Client: The target is spermidine N(1)-acetyltransferase from Bacteroidota, possibly a single domain of it: MIYHSILETPEIALRAIEPEDIELLYRWENNSEVWIISSTIAPFSRDILKKYIENSHLDIYSIKQLRLMIDCKKTKNTIGAIDLYNFDPHNRRTGVGIFVEPQFSAQGYGEKSLRCVLEYCKDVLFLDQVYSEITSINTPSLELFKKVGFETNGMKKSWIKTPDGYIDEYILQYIF

The starting minibinder is: MSPLEEFMELMDQGKYKEADELTEKVKKEVKGSDDPDLWLIFVAMLQVMLAHSKDPEFKEKLAQ

The two are predicted to dock like this:
Amino acid sequence: MIYHSILETPEIALRAIEPEDIELLYRWENNSEVWIISSTIAPFSRDILKKYIENSHLDIYSIKQLRLMIDCKKTKNTIGAIDLYNFDPHNRRTGVGIFVEPQFSAQGYGEKSLRCVLEYCKDVLFLDQVYSEITSINTPSLELFKKVGFETNGMKKSWIKTPDGYIDEYILQYIF
Amino acid sequence: MSPLEEFMELMDQGKYKEADELTEKVKKEVKGSDDPDLWLIFVAMLQVMLAHSKDPEFKEKLAQ
Repeated sequence: MIYHSILETPEIALRAIEPEDIELLYRWENNSEVWIISSTIAPFSRDILKKYIENSHLDIYSIKQLRLMIDCKKTKNTIGAIDLYNFDPHNRRTGVGIFVEPQFSAQGYGEKSLRCVLEYCKDVLFLDQVYSEITSINTPSLELFKKVGFETNGMKKSWIKTPDGYIDEYILQYIF
Repeated sequence: MSPLEEFMELMDQGKYKEADELTEKVKKEVKGSDDPDLWLIFVAMLQVMLAHSKDPEFKEKLAQ
């Protein structure tokens, strides 16, 4: 089971979503300051999140995504999630988003998880690149991705409407 | 029967070693292929395997 070992390090484990995760996902989805990676329709109720979890293994073709929970081995807490989205098998690429709870941020867990997923994308999924779309105001995410080795190769100007006006969205790529 | 249908039948029957062997066969085909449907089938098989990764029966049967 080589592909399972690649999703673990001494510090973290990336795992499938479980029914027990519904309360964490509900809390994260309803805290807009920390949950910016979702590209799905507003999954804010427990019923919507429960339906999503129950269906995540049944309609893999239609979803074209993989969501992994981040477990910290030291504390045994679930501390975040990684979302692989927009699987594109023809062009051998996928998008990636990551969320780490603020109380666990800046401790290297984001970096470790992202490097783990990159190795999985290359060696297990046979992808040729991974990309991320990160708003211009999300400095922590931009810094994390650049630190890991992503390059800023594009920008969509005035892409996201906010109460304070439009903001740009960067395109970052990691090409294997 | 498609490889994904065969895989799901093996998993439903608890034939986890056979399901893993089928997954490895498809992995080898994907590595040398430009077929996007084969790739999606492979990813689906991987996700099902990952969802079972904590199951003690699954772990035990694969260790043999």

Consultant: All the structures and binding outcomes we discuss come from computation, not measurement.

Client: What happens when the binder takes T23G and W39M?

Consultant: Predicted affinity falls sharply, and no reliable bound arrangement emerges. Binder T23 only grazes target Y3, but W39, on helix 3, lies against the target's F87, P89 and L127 and hydrogen-bonds to its L125 backbone. Methionine lacks that broad ring and its NH, a plausible cause, though glycine may also loosen helix 2. The starting design stays the parent.

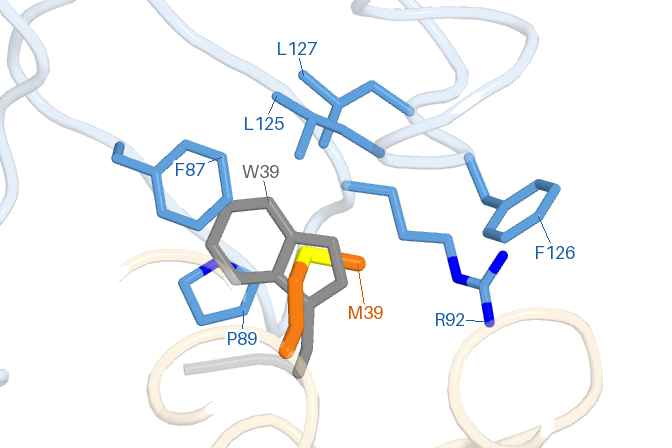
W39M near target F87, P89 and L127, with the old side chain gray, the new one orange and target residues blue. These views use one predicted model apiece and draw its polar contacts as dashes; a bond that most other predictions lack is treated as absent in the text.

Client: How about L4Y, in helix 1?

Consultant: It scores about level with the parent and is not kept. Leucine has no consistent partner, whereas tyrosine reaches target I60. Meanwhile binder D20 loses its hydrogen bond to target Y3, perhaps offsetting the gain.

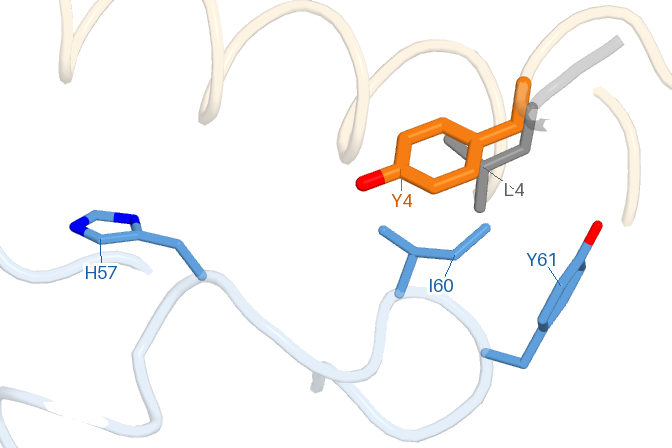
L4Y beside target H57, I60 and Y61.

Client: And L40D, in helix 3?

Consultant: The modelled interaction gets much weaker, with no dependable pose. The parent's leucine nestles against target Y61, K64 and P89. Aspartate is shorter and charged, and probably costly to strip of water beside those rings.

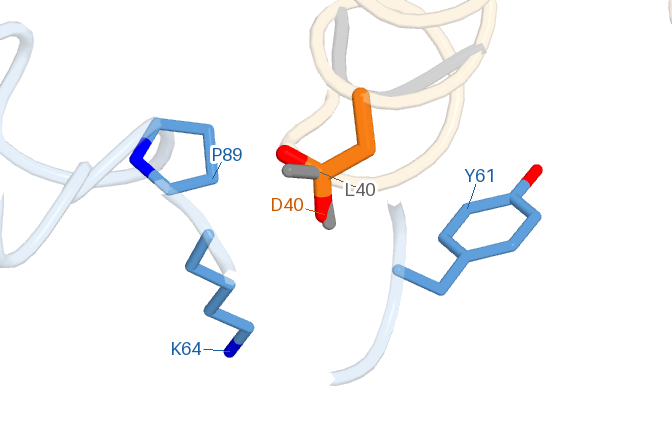
L40D overlaid on the parent's pose, with target Y61, K64 and P89.

Client: What about D20H with L50S?

Consultant: That pair is predicted to bind far worse, and its placement is uncertain. Binder D20 hydrogen-bonds to target Y3, while L50 covers target H4, L7 and A16. A small, polar serine would leave that largely greasy patch exposed, but either swap could be responsible.

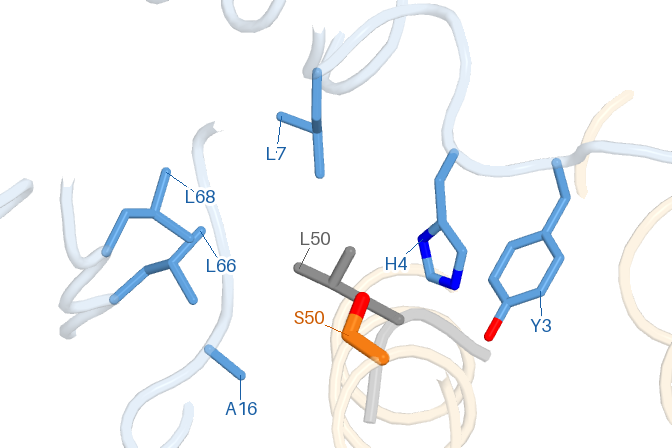
L50S among target H4, L7 and A16.

Client: What does F42Y do?

Consultant: Predicted affinity rises, making this the new parent. Phenylalanine on helix 3 simply rests against target V124. Tyrosine hydrogen-bonds to that residue's backbone and contacts target F126, while binder D37 settles against target Y61. The added hydroxyl likely supplies a polar anchor without sacrificing the ring.

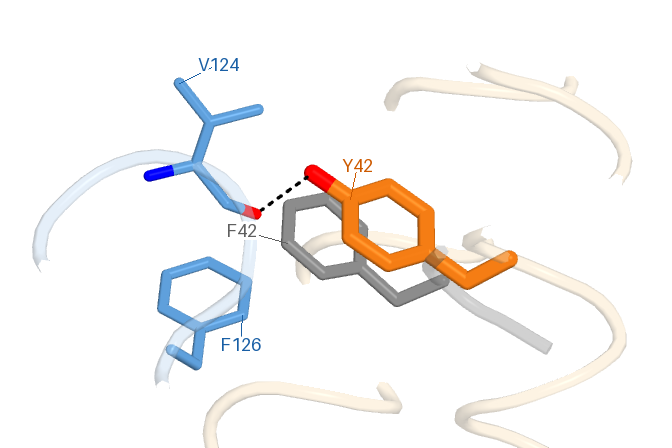
F42Y with target V124 and F126.

Client: Suppose helix 3 takes D37I and L40M.

Consultant: The result scores below the parent and is dropped. Binder D37 hydrogen-bonds to target Y61, which isoleucine hardly reaches. Methionine retains leucine's contacts with target Y61 and P89 and adds I60 and I63. More contacts need not mean a better fit; the lost bond or methionine's flexibility might outweigh them.

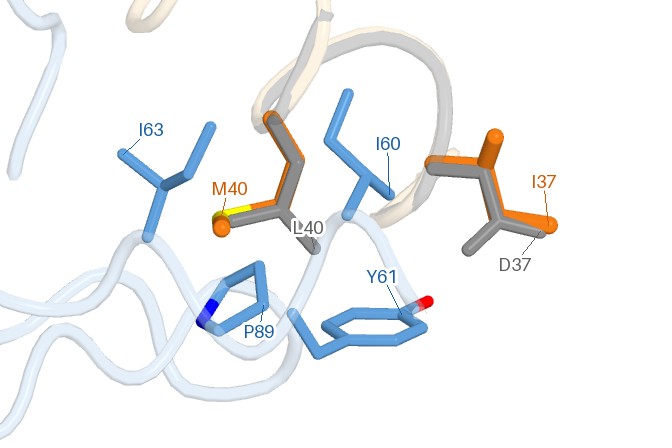
L40M and D37I near target I60, Y61, I63 and P89.

Client: How does V30D fare?

Consultant: It is expected to reduce affinity greatly, and the binder finds no convincing position. V30, on helix 2, sits against target F126. Replacing it with a carboxylate presumably puts a water-loving charge where the ring favors a nonpolar neighbor.

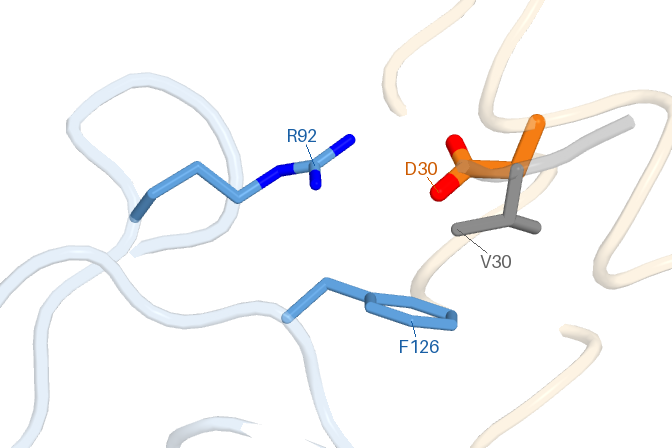
V30D superimposed on the parent's pose, beside target R92 and F126.

Client: And K27R with M49G?

Consultant: Predicted affinity is essentially unchanged, so the parent stands. On helix 2, arginine keeps lysine's contact with target F126 and adds a hydrogen bond to the target's D123 backbone. Binder position 49 only skims target Y3 and H4 either way. Glycine's cost to the helix could mask a benefit from arginine.

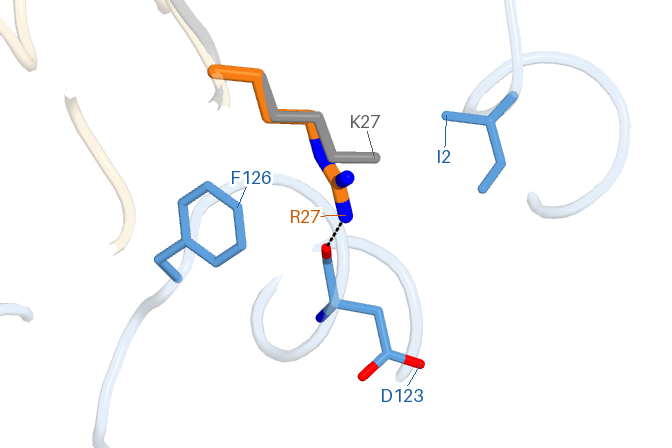
K27R near target D123 and F126.

Client: What comes of Y42N and V48M?

Consultant: The variant scores far below the parent, with no trustworthy pose. Asparagine is probably too short to reproduce binder Y42's bond to the target's V124 backbone and its contact with F126. Binder V48 touches target L49, however, so a bulkier methionine could also contribute.

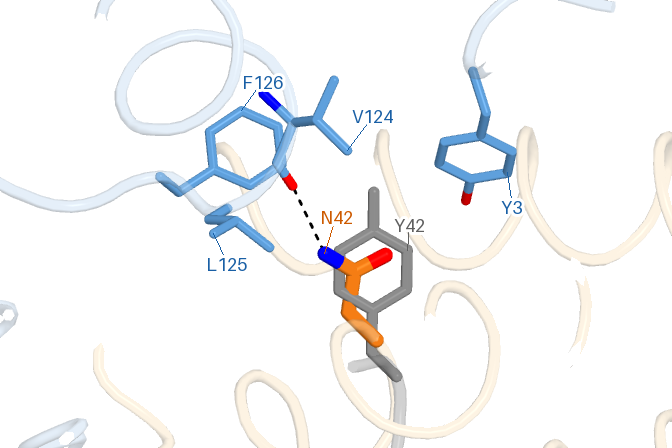
Y42N beside target V124, L125 and F126.

Client: What if I41V joins L50F?

Consultant: The modelled interaction is about as strong as before, and neither swap is kept. Binder position 41 loses its faint touch on target I60. Phenylalanine extends leucine's reach from target L7 and A16 to Y3, R15, L66 and L68. But the binder shifts, and its D37 leaves target Y61, suggesting a trade between sites.

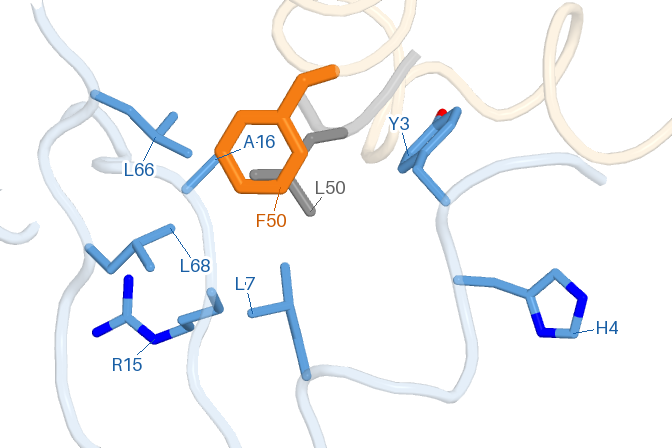
L50F among target Y3, L7, R15, A16, L66 and L68.

Client: How about L4N and V30N?

Consultant: Predicted affinity falls steeply. The asparagines still touch the same target residues, I53 from position 4 and F126 from position 30, but polar amides likely suit those surfaces poorly. Binder D37 and L40 also lose target Y61. The result fits a dislike of polarity at 30 without isolating it.

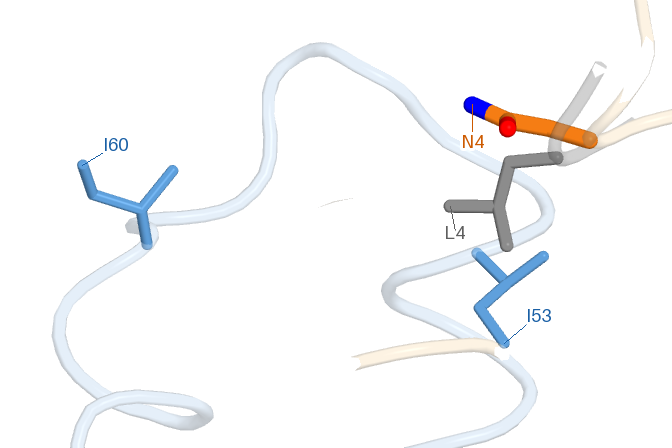
L4N near target I53 and I60.

Client: What about V30Y with W39Q?

Consultant: These are predicted to bind much worse, leaving the pose unresolved. Glutamine offers a hydrogen-bond donor but cannot match tryptophan's spread over target F87, P89, R92 and L127. Tyrosine might also crowd target F126, where valine fits.

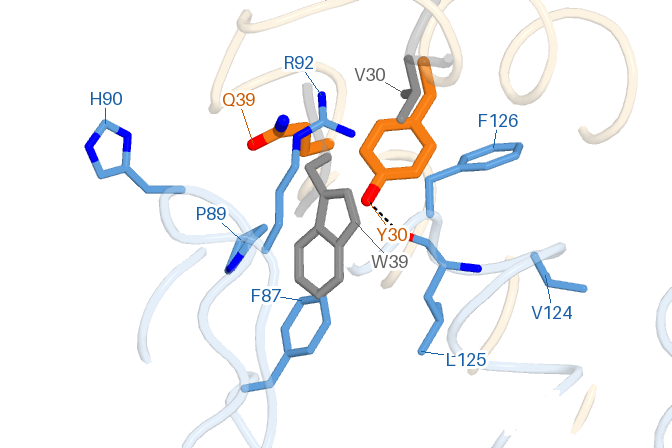
W39Q and V30Y near target F87, P89, R92 and F126.

Client: And W39K with Q47Y?

Consultant: The modelled interaction gets far weaker, with no credible docking. Lysine brings charge to tryptophan's mostly nonpolar site. Tyrosine displaces binder Q47, which bonds to the target's Q65 backbone and leans on L66. Every W39 replacement so far accompanies a large predicted loss, though always alongside another swap.

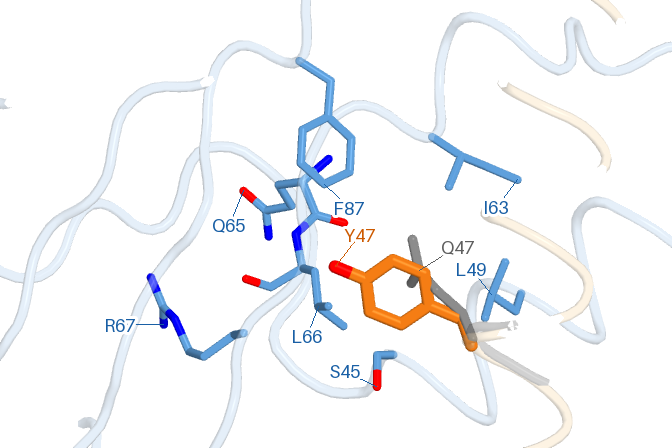
Q47Y placed on the parent's pose, near target Q65 and L66.

Client: What do K27W and L40F give?

Consultant: They score well below the parent, a large drop. Tryptophan retains lysine's contact with target F126, and phenylalanine adds target I60 and F87 to leucine's Y61 and P89. Yet binder Y42 loses target F126, and W39 loses target R92 while gaining L125. The larger rings may disturb neighbors that already fit.

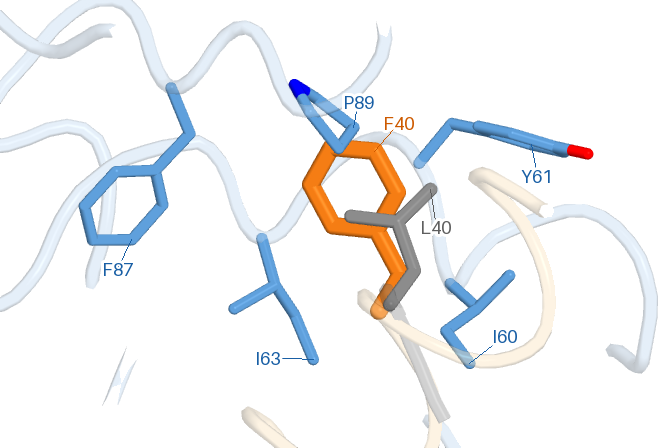
L40F among target I60, Y61, F87 and P89.

Client: What about combining L4Y and K27R?

Consultant: Together they are expected to enhance affinity, and both enter the parent. Arginine again bonds to the target's D123 backbone while touching F126. Position 4 trades contact with target I53 for a light brush with S56 and H57; binder M8 moves to target H57, and L50 gains target H4. Neither swap helped in its earlier setting, so the benefit may depend on context.

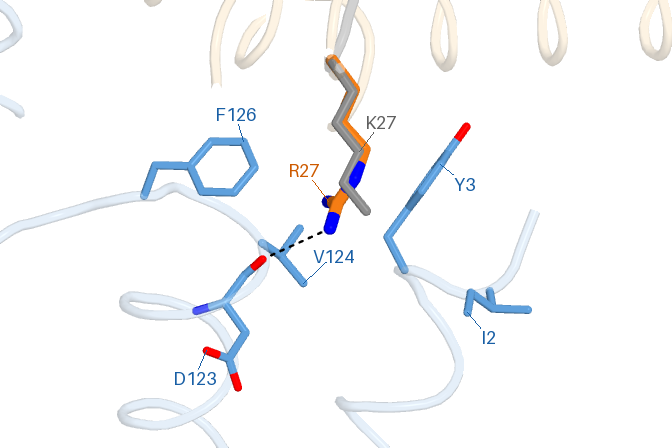
K27R with target D123, V124 and F126.

Client: How do E24I and F58Y compare?

Consultant: Predicted affinity holds roughly steady, and the parent remains. Binder position 24 scarcely meets target Y3 with either side chain. On helix 4, tyrosine gives up phenylalanine's contact with target M1, while binder R27 gains a bond to the target's V124 backbone. Both swapped positions seem peripheral.

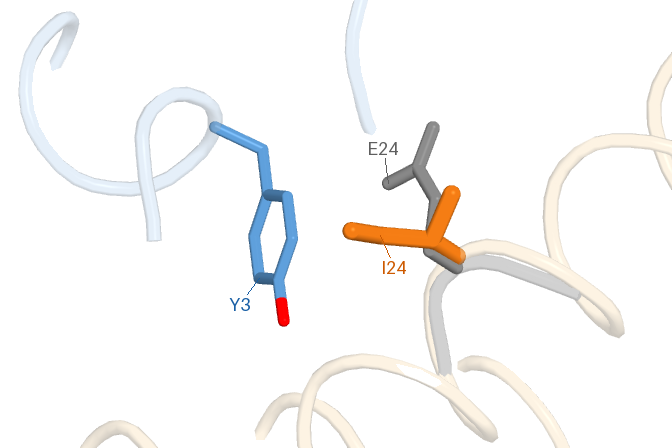
E24I beside target Y3.

Client: What happens with D34F and K54R, in the loops?

Consultant: The modelled interaction gets stronger, and both are carried forward. Aspartate hardly meets target R92, whereas phenylalanine lies against the target's P89, R92 and F126, although binder S33 and W39 lose R92. Lysine only skirts target R15 and E18; arginine rests on R15, despite their like charges, and forms a salt bridge with E18. Either swap, or both, could explain the gain.

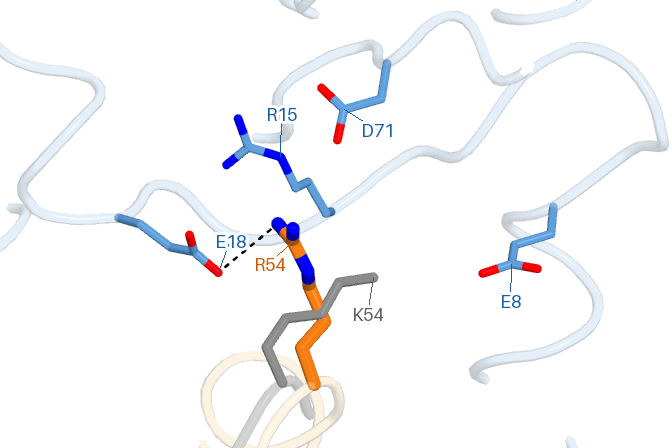
K54R near target R15 and E18.

Client: And R27Q?

Consultant: It scores about the same as the parent and is not adopted. Glutamine keeps the contact with target F126 but loses the bond to the target's D123 backbone. That suggests neither the bond nor the positive charge is essential here.

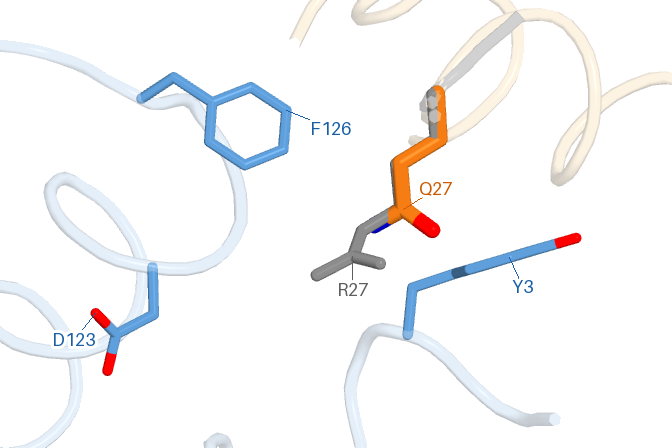
R27Q near target D123 and F126.

Client: Which design comes out best overall?

Consultant: The one carrying L4Y, K27R, D34F, F42Y and K54R. It is predicted to bind far better than the start, with a confidently modelled interface: MSPYEEFMELMDQGKYKEADELTEKVRKEVKGSFDPDLWLIYVAMLQVMLAHSRDPEFKEKLAQ

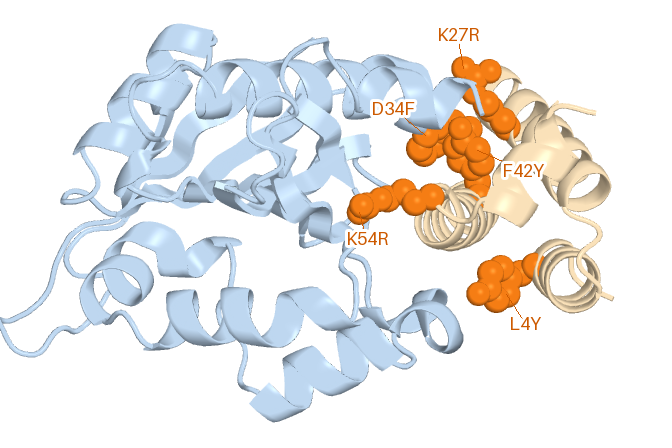
The final complex, with the target pale blue, the binder pale orange and side chains changed from the start as orange spheres.

Client: So what does this target want from a binder?

Consultant: The predictions favor nonpolar cover for the target's F87, P89 and F126, supported by hydrogen bonds to its backbone. Binder helix 3 supplies most of this: tryptophan at 39 bonding to target L125, leucine at 40, and tyrosine at 42 bonding to target V124, the only gain traced to a single swap. Q47 adds a bond to target Q65, and leucine or phenylalanine at 50 covers target L7.

Around target F126, they favor valine at binder position 30 and a long side chain such as arginine or glutamine at 27. Phenylalanine at 34 and arginine at 54, reaching target E18, are favored as a pair, as is tyrosine at 4 with arginine at 27.

The clearest thing to avoid is aspartate at binder positions 30 or 40. Paired swaps also argue against replacing W39, small polar residues at 42 or 50, and large rings at both 27 and 40, however many contacts they add.